# Reading a Nanobody Interface on Phosphoglycerate Mutase

The target was phosphoglycerate mutase from Desulfovibrio, possibly a single domain of it. The site was a mostly helical surface, bordered by loops and a strand, that mixed leucines with polar and charged side chains.

Target sequence: MTHTEFGLIRHGLTPWNIEKRIQGQTNISLSDTGIAQATDWGSALAAQDWSRILCSDLNRAMQTATIINERLGSLPMSTDNRLREQHWGKWEGYKLVQLGETEQEEMERQKAAGWGFTPAGGESRLNVLHRTLNALRDCAERHPGERILVVTHLGCMKAVADHLTELRTGQPAQVKDPELTGSYHIHHIRCVQGDLSDIVLNVPL

Starting nanobody: QVQLVESGGGLVQPGRSLRLSCAASGYILSIFIMAWYRQAPGKQRELVASITSSGVTDYADSVKGRFTISRDNGKNTVYLQMNSLKPEDTAVYYCNVLDRNYWGQGTQVTVSS

A model of the two together, with the target as the first chain:
């Protein structure tokens, strides 16, 4: 039985992460700290047997992937715009504190919407799930039996993890948020004939 | 064996309506996220509409307000009501079980005068 294995990681820190601003698909590049993080992750990941890298085409993800790949021996690398962060529409660029003060009622309504969460002018969380799963499945179809590092965004990782964990256990996933925990993790997913399963969350980098 | 069968496609004039159906045999659809995709010749397959088990729906911008996805769990069937059809809607339409990556064979919709 041939299966493809994915390791999903988030991009390094950006200035807007530091400022607690919503980035979405606004194309913010890594901070100096984010560049240093990606270098360290490349060294940590070099002990594992990766065959290629797939990443979001947003700058922060491409930079992270490129820096990591310098340590992995310049593996084949490709981008997929389906791995972008959720489009947050009109909320992009605002600090979370600002939205909590001026948009509280709408934020509460959107939080209650679950998969229907859709910031004005943006996209639904359900759409993020669809496009992320399809990107991974297409990659697995093109590269059967490989072990692939995926550099993407927290919204994509949480959507996939929540979906797969809810199917299996009836409960949402517990994806660790690096902005809350101070640490970064890799999440492993297996794909067999388009069926994504066997998720292992929160493996320390 | 699980089979998804799309039906309801055809040739119609612009401005008309069609209702697509997706029925399953050997598989209960009610607990899964269901979707309709479409693929025009030479184009990538695109998501048109999605519905969760709890009834949350989402639509591509190009079809919002014109298309409605629904489910009838008693008939184990998912529908796509397509109103105000445009030539740009011409494509093969596929039913998909997102959770298992199951696909039907597709049904052709052609919108032409």
């Amino acid at each position: 039985m041939t299966h493809t294995e994915f390791g999903l990681i988030r991009h390094g820190l950006t200035p807007w992460n530091i400022e607690k601003r919503i980035q979405g698909q606004t194309n913010i590049s890594l901070s100096d700290t984010g560049i240093a993080q990606a270098t360290d992750w490349g060294s940590a990941l070099a002990a594992q047997d990766w065959s290629r890298i797939l990443c979001s085409d947003l700058n922060r993800a491409m930079q992270t992937a490129t820096i990591i790949n310098e340590r992995l021996g310049s593996l084949p690398m490709s981008t997929d715009n389906r791995l972008r962060e959720q489009h947050w529409g009109k909320w992009e660029g605002y600090k979370l504190v600002q939205l909590g003060e001026t948009e509280q009622e709408e934020m509460e309504r959107q939080k209650a919407a679950g998969w229907g969460f859709t910031p004005a002018g943006g996209e639904s969380r359900l759409n993020v799930l669809h496009r992320t799963l399809n990107a991974l499945r297409d990659c697995a179809e093109r590269h059967p039996g490989e072990r692939i590092l995926v550099v993407t965004h927290l919204g994509c990782m949480k959507a996939v993890a929540d979906h797969l964990t809810e199917l299996r256990t009836g409960q949402p996933a517990q994806v660790k948020d690096p902005e809350l925990t101070g640490s970064y993790h890799i999440h492993h997913i297996r794909c067999v004939q388009g069926d994504l399963s066997d998720i292992v969350l929160n493996v320390p980098l | 064996q699980v089979q998804l069968v799309e039906s309801g496609g055809g040739l119609v004039q612009p401005g008309r309506s069609l209702r697509l159906s997706c029925a399953a045999s050997g598989y209960i659809l009610s607990i899964f996220i269901m979707a309709w995709y479409r693929q025009a010749p030479g184009k990538q397959r695109e998501l048109v509409a999605s519905i969760t088990s709890s009834g949350v729906t989402d639509y591509a911008d190009s079809v919002k307000g014109r298309f409605t996805i629904s489910r009838d769990n008693g008939k184990n069937t998912v529908y796509l009501q397509m109103n105000s059809l445009k030539p740009e809607d011409t494509a093969v339409y596929y039913c998909n079980v997102l959770d298992r990556n199951y696909w039907g064979q597709g049904t052709q919709v052609t919108v032409s005068s």

Numbering ran sequentially along each chain rather than following an antibody scheme. All structures and binding effects were computed, not measured, and may be mistaken. Each step applied one or more swaps to the parent, the best design so far.

## 1. Positions 99 and 101

The swaps p.Asp99Val and p.Asn101Trp altered the binder's CDR3, where Asp99 lay against target His163 and Leu167, and Asn101 against Arg137. Introducing them sharply decreased predicted affinity. No reliable pose emerged, and neither swap could be blamed alone.

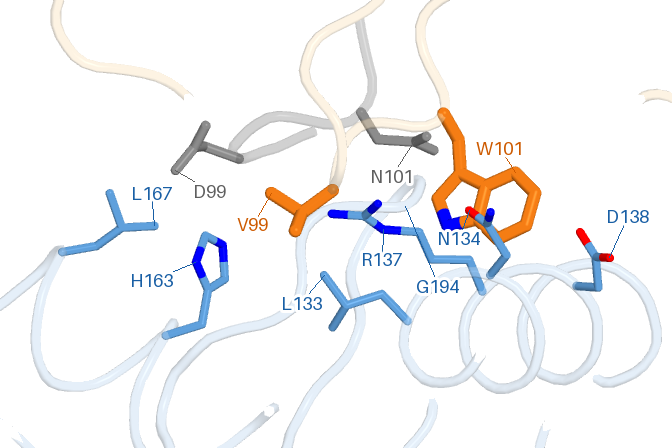
The swaps p.Asp99Val and p.Asn101Trp, overlaid on the parent's pose near Arg137, His163 and Leu167, with old side chains gray, new ones orange and target residues blue. Here and below, any dashes link polar atoms that lie close in one sampled model; a bond that most other predictions lack is treated as absent in the text.

## 2. Position 98

In CDR3, p.Leu98His replaced a leucine that nestled against target Leu129, His130 and Leu133 and hydrogen-bonded to Arg137 through its backbone. The bottom line was much poorer predicted binding. The variant found no convincing placement; a polar ring probably suited this greasy patch badly.

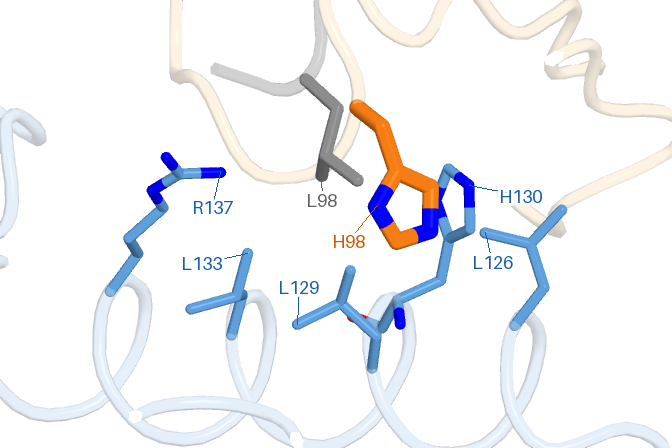
The swap p.Leu98His, overlaid on the parent's pose near Leu129, His130 and Leu133.

## 3. Positions 58 and 99

Next came p.Asp58Thr and p.Asp99Asn. In CDR2, Asp58 hydrogen-bonded to target Ser124, while Asp99 touched His163 and Leu167. The result was a far looser predicted binder than the parent. Its pose was uncertain, and the effects of the two lost charges could not be separated.

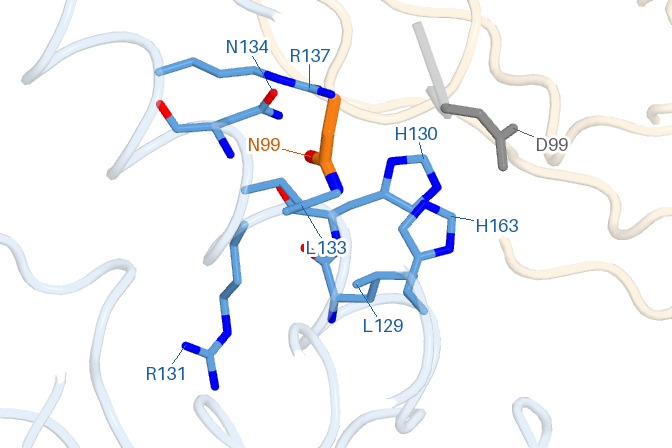
The swap p.Asp99Asn, overlaid on the parent's pose near Arg137 and His163.

## 4. Position 58

The swap p.Asp58Val removed the side chain that hydrogen-bonded to target Ser124. Introducing it increased predicted affinity, and the variant became the parent. Val58 packed against Ser124 and Leu126, and the binder's framework Tyr37 gained packing against His130. Covering the nonpolar Leu126 was probably worth more than the hydrogen bond.

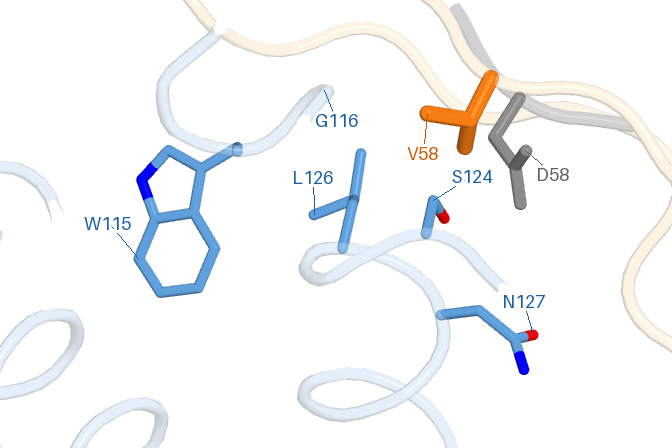
The swap p.Asp58Val beside Ser124 and Leu126.

## 5. Positions 56 and 100

Here p.Val56Asn accompanied p.Arg100Tyr. In CDR2, Val56 rested on target Trp115; in CDR3, Arg100 formed a salt bridge with Asp195. Predicted binding came out much poorer. No dependable pose remained to show which change mattered.

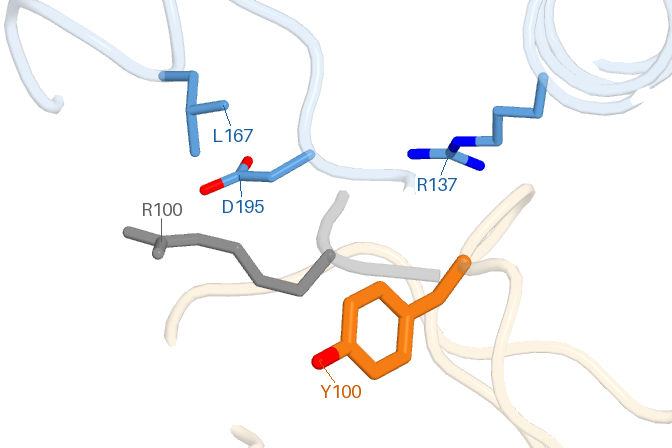
The swap p.Arg100Tyr, overlaid on the parent's pose near Asp195.

## 6. Position 101

The swap p.Asn101Leu replaced an amide lying against target Arg137 and Gly194. This variant was modelled as a much looser binder. Leu101 touched the same residues, so contacts alone did not explain the loss. A purely nonpolar group may have been a poor neighbour for the charged arginine.

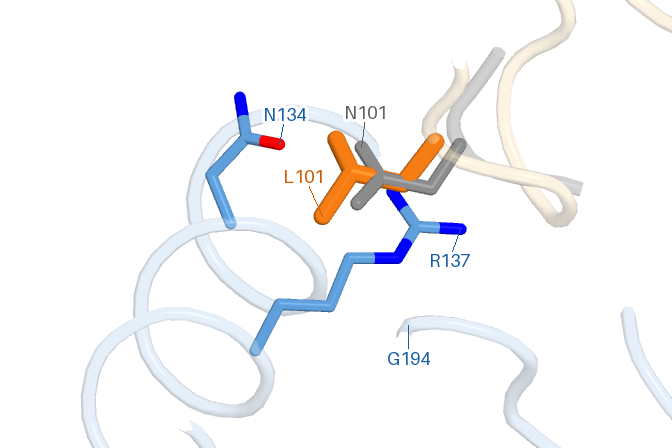
The swap p.Asn101Leu beside Arg137 and Gly194.

## 7. Position 99

Now p.Asp99Asn was tested alone. The parent's Asp99 touched target His163 and made a backbone hydrogen bond to Arg137. Introducing the amide decreased predicted affinity. Asn99 lost both contacts and lay against Leu167 instead. Since the two side chains were similar in shape, the negative charge probably mattered.

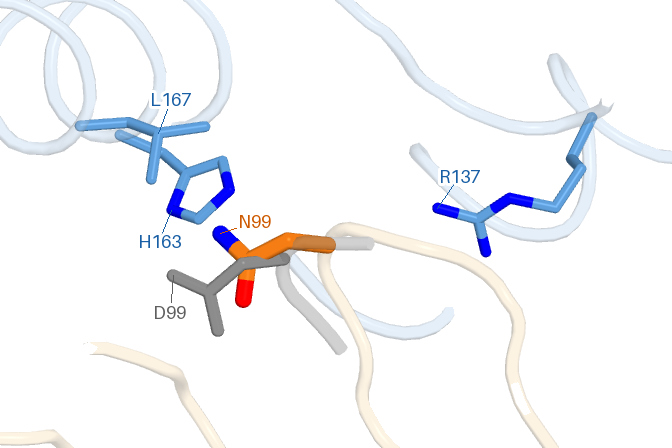
The swap p.Asp99Asn among Arg137, His163 and Leu167.

## 8. Position 50

In CDR2, p.Ser50Asp replaced a serine that fitted against target Leu126 and His130 and hydrogen-bonded to the latter. The outcome was far poorer predicted binding. No pose was well supported; this snug spot probably could not accommodate a larger, charged group.

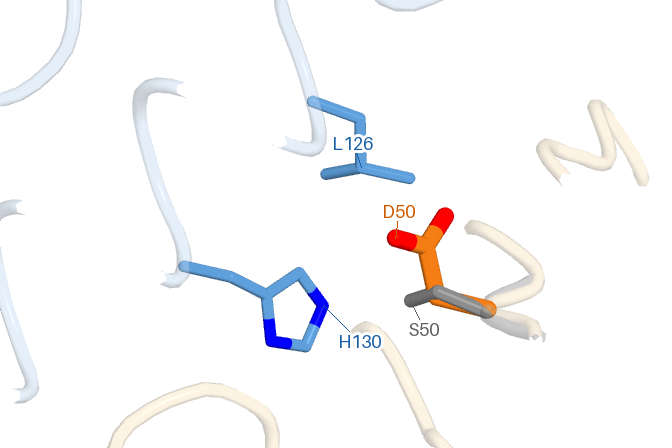
The swap p.Ser50Asp, overlaid on the parent's pose near Leu126 and His130.

## 9. Position 99

The swap p.Asp99Thr revisited the aspartate that touched target His163 and bonded through its backbone to Arg137. The resulting binder was predicted to be looser than the parent. Thr99 contacted His163 and Leu167, trading the Arg137 bond for a backbone-to-backbone one with Leu196. As with asparagine, new contacts apparently did not compensate for the missing carboxylate.

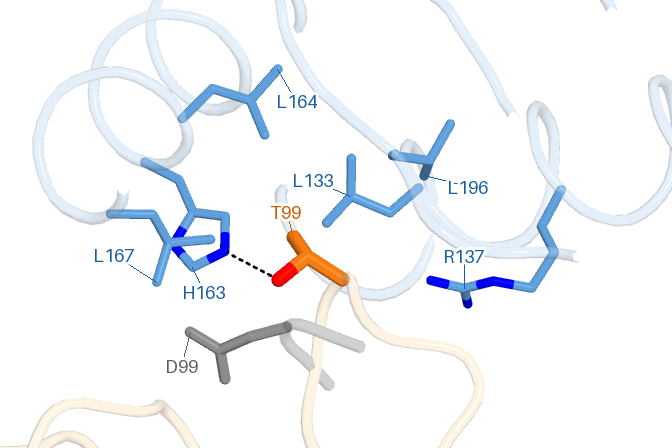
The swap p.Asp99Thr near His163, Leu167 and Leu196.

## 10. Positions 58 and 98

This step combined p.Val58Ser and p.Leu98Tyr. Val58 covered target Ser124 and Leu126, while Leu98 met Leu129, His130, Leu133 and, through its backbone, Arg137. Introducing the pair greatly decreased predicted affinity. The model offered no trustworthy pose; lost packing at 58, crowding at 98, or both could have been responsible.

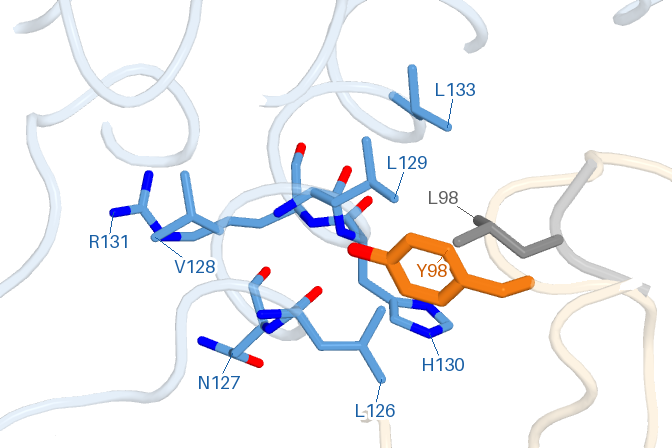
The swap p.Leu98Tyr, overlaid on the parent's pose near Leu129, His130 and Leu133.

## 11. Position 31

In CDR1, p.Ile31Arg replaced a residue with no persistent target contact. The bottom line was improved predicted binding, and Arg31 was carried forward alongside Val58. The arginine made no lasting contact either, so the contacts left this gain unexplained.

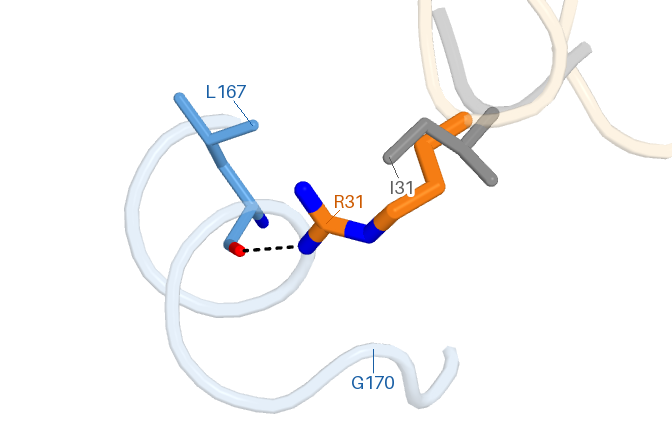
The swap p.Ile31Arg, with target Leu167 and Gly170.

## 12. Position 98

The swap p.Leu98Ile put an isomer in place of the leucine against target Leu129, His130 and Leu133. It gave a far looser predicted binder. Ile98 kept those contacts and the backbone bond to Arg137, although neighbouring Asp99 lost its own bond to that arginine. Branching nearer the backbone may have disturbed the loop, suggesting that shape mattered as well as hydrophobicity.

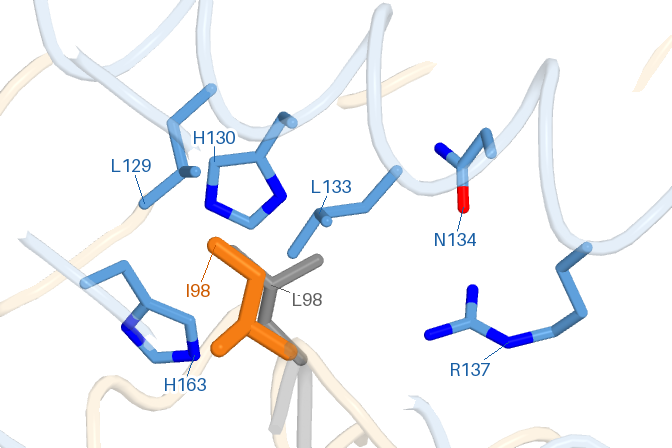
The swap p.Leu98Ile beside Leu129, His130, Leu133 and Arg137.

## 13. Positions 50 and 99

The swaps p.Ser50Ile and p.Asp99Ile replaced two polar residues. Ser50 touched target Leu126 and hydrogen-bonded to His130; Asp99 contacted Arg137, His163 and Leu167. Introducing both steeply decreased predicted affinity. No credible pose was found, and either swap could have contributed, since both positions had already resisted change.

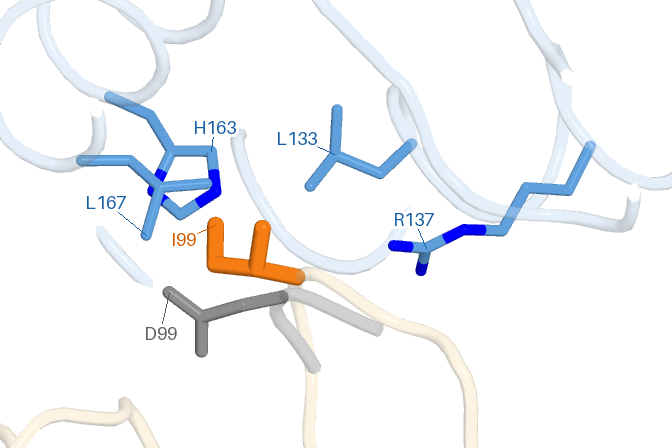
The swap p.Asp99Ile, overlaid on the parent's pose near Arg137, His163 and Leu167.

## 14. Positions 31 and 96

Here p.Arg31Glu joined p.Asn96Asp. Arg31 had no regular target partner, and Asn96, in CDR3, only grazed target His130. Predicted binding was much poorer. Glu31 still lacked a partner, Asp96 still grazed His130, and Asp99 gained a hydrogen bond to His163. These contacts did not account for the loss, though the shift toward negative charge may have played a part.

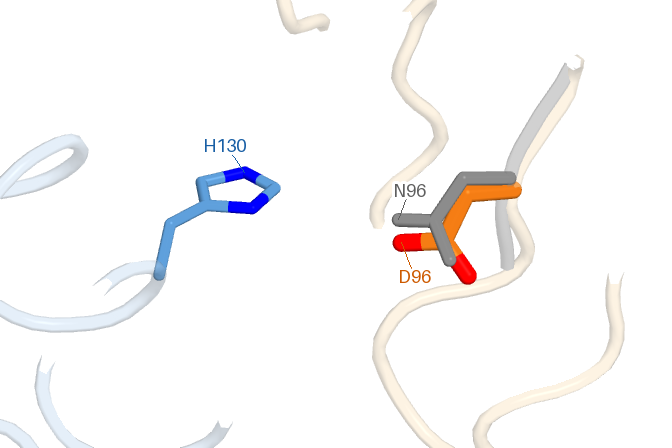
The swap p.Asn96Asp beside His130.

## 15. Position 96

The swap p.Asn96Gly removed the side chain that brushed target His130. The variant was predicted to bind far more loosely than the parent. Gly96 made no consistent contact, and the binder adopted a different pose. Asn96 may therefore have supported the shape of CDR3, which a flexible glycine could not.

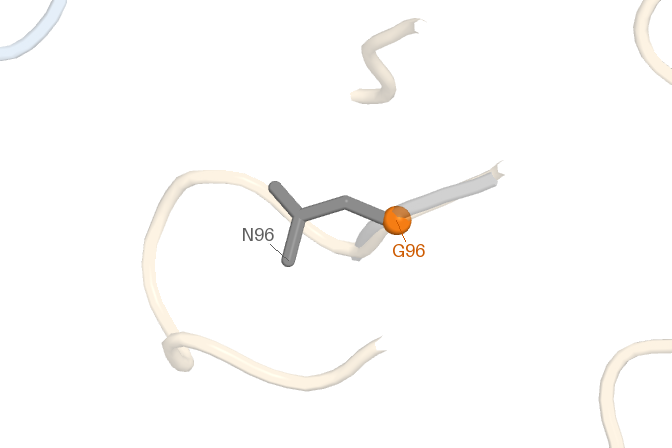
The swap p.Asn96Gly, with the parent laid onto the new pose and no target residue near enough to draw.

## 16. Positions 100 and 101

The swaps p.Arg100Pro and p.Asn101Asp changed the arginine salt-bridged to target Asp195 and the asparagine resting on Arg137. Introducing them increased predicted affinity, and both were kept. Pro100 only skimmed Asp195, while Asp101 packed against Arg137 and formed a salt bridge with it. Asp99 exchanged its backbone bond to Arg137 for a hydrogen bond to His163. The new charge pair and a stiffer loop could each have helped, but neither swap was tested alone.

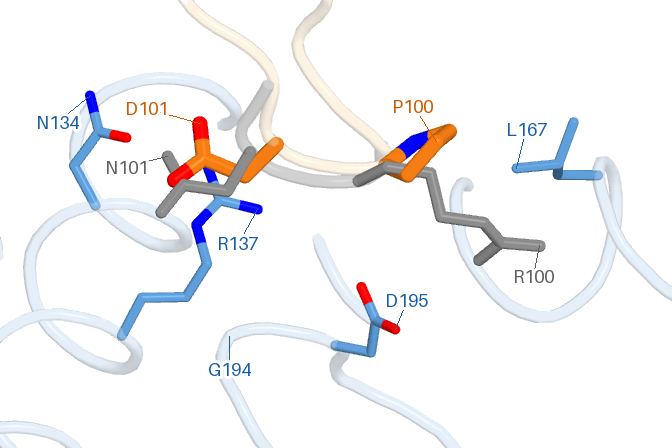
The swaps p.Arg100Pro and p.Asn101Asp near Arg137 and Asp195.

## What the target wanted

The best design came from step 16 and carried p.Ile31Arg, p.Asp58Val, p.Arg100Pro and p.Asn101Asp. It was predicted to bind far better than the starting nanobody, with a confidently modelled interface.

Final nanobody: QVQLVESGGGLVQPGRSLRLSCAASGYILSRFIMAWYRQAPGKQRELVASITSSGVTVYADSVKGRFTISRDNGKNTVYLQMNSLKPEDTAVYYCNVLDPDYWGQGTQVTVSS

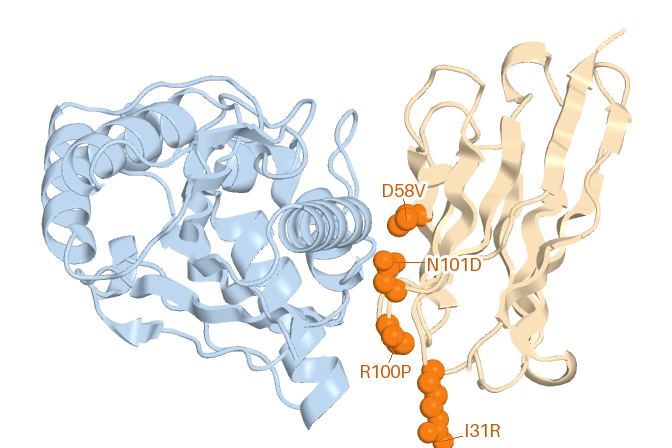
The final complex, with the target pale blue, the binder pale orange and the changed side chains as orange spheres.

The predictions favored nonpolar cover for target Leu126, supplied by the binder's Ile33 and Val58 with help from Thr52. Around target His130, they favored the small, hydrogen-bonding Ser50 and specifically leucine at 98, which also met Leu129 and Leu133. Framework Tyr37 hydrogen-bonded to His130 and Asn134, and Leu47 packed against Asn127 and His130, though neither was varied.

Toward target His163 and Arg137, the predictions favored aspartate at binder position 99 and, in combination with Pro100, at 101; the salt bridge to Asp195 could be given up in that setting. Arg31 and Asn96 were also preferred despite little direct contact. The changes to avoid, on these predictions, were a larger charged group at 50, a different shape at 98, a neutral residue at 99, leucine at 101 and glycine at 96.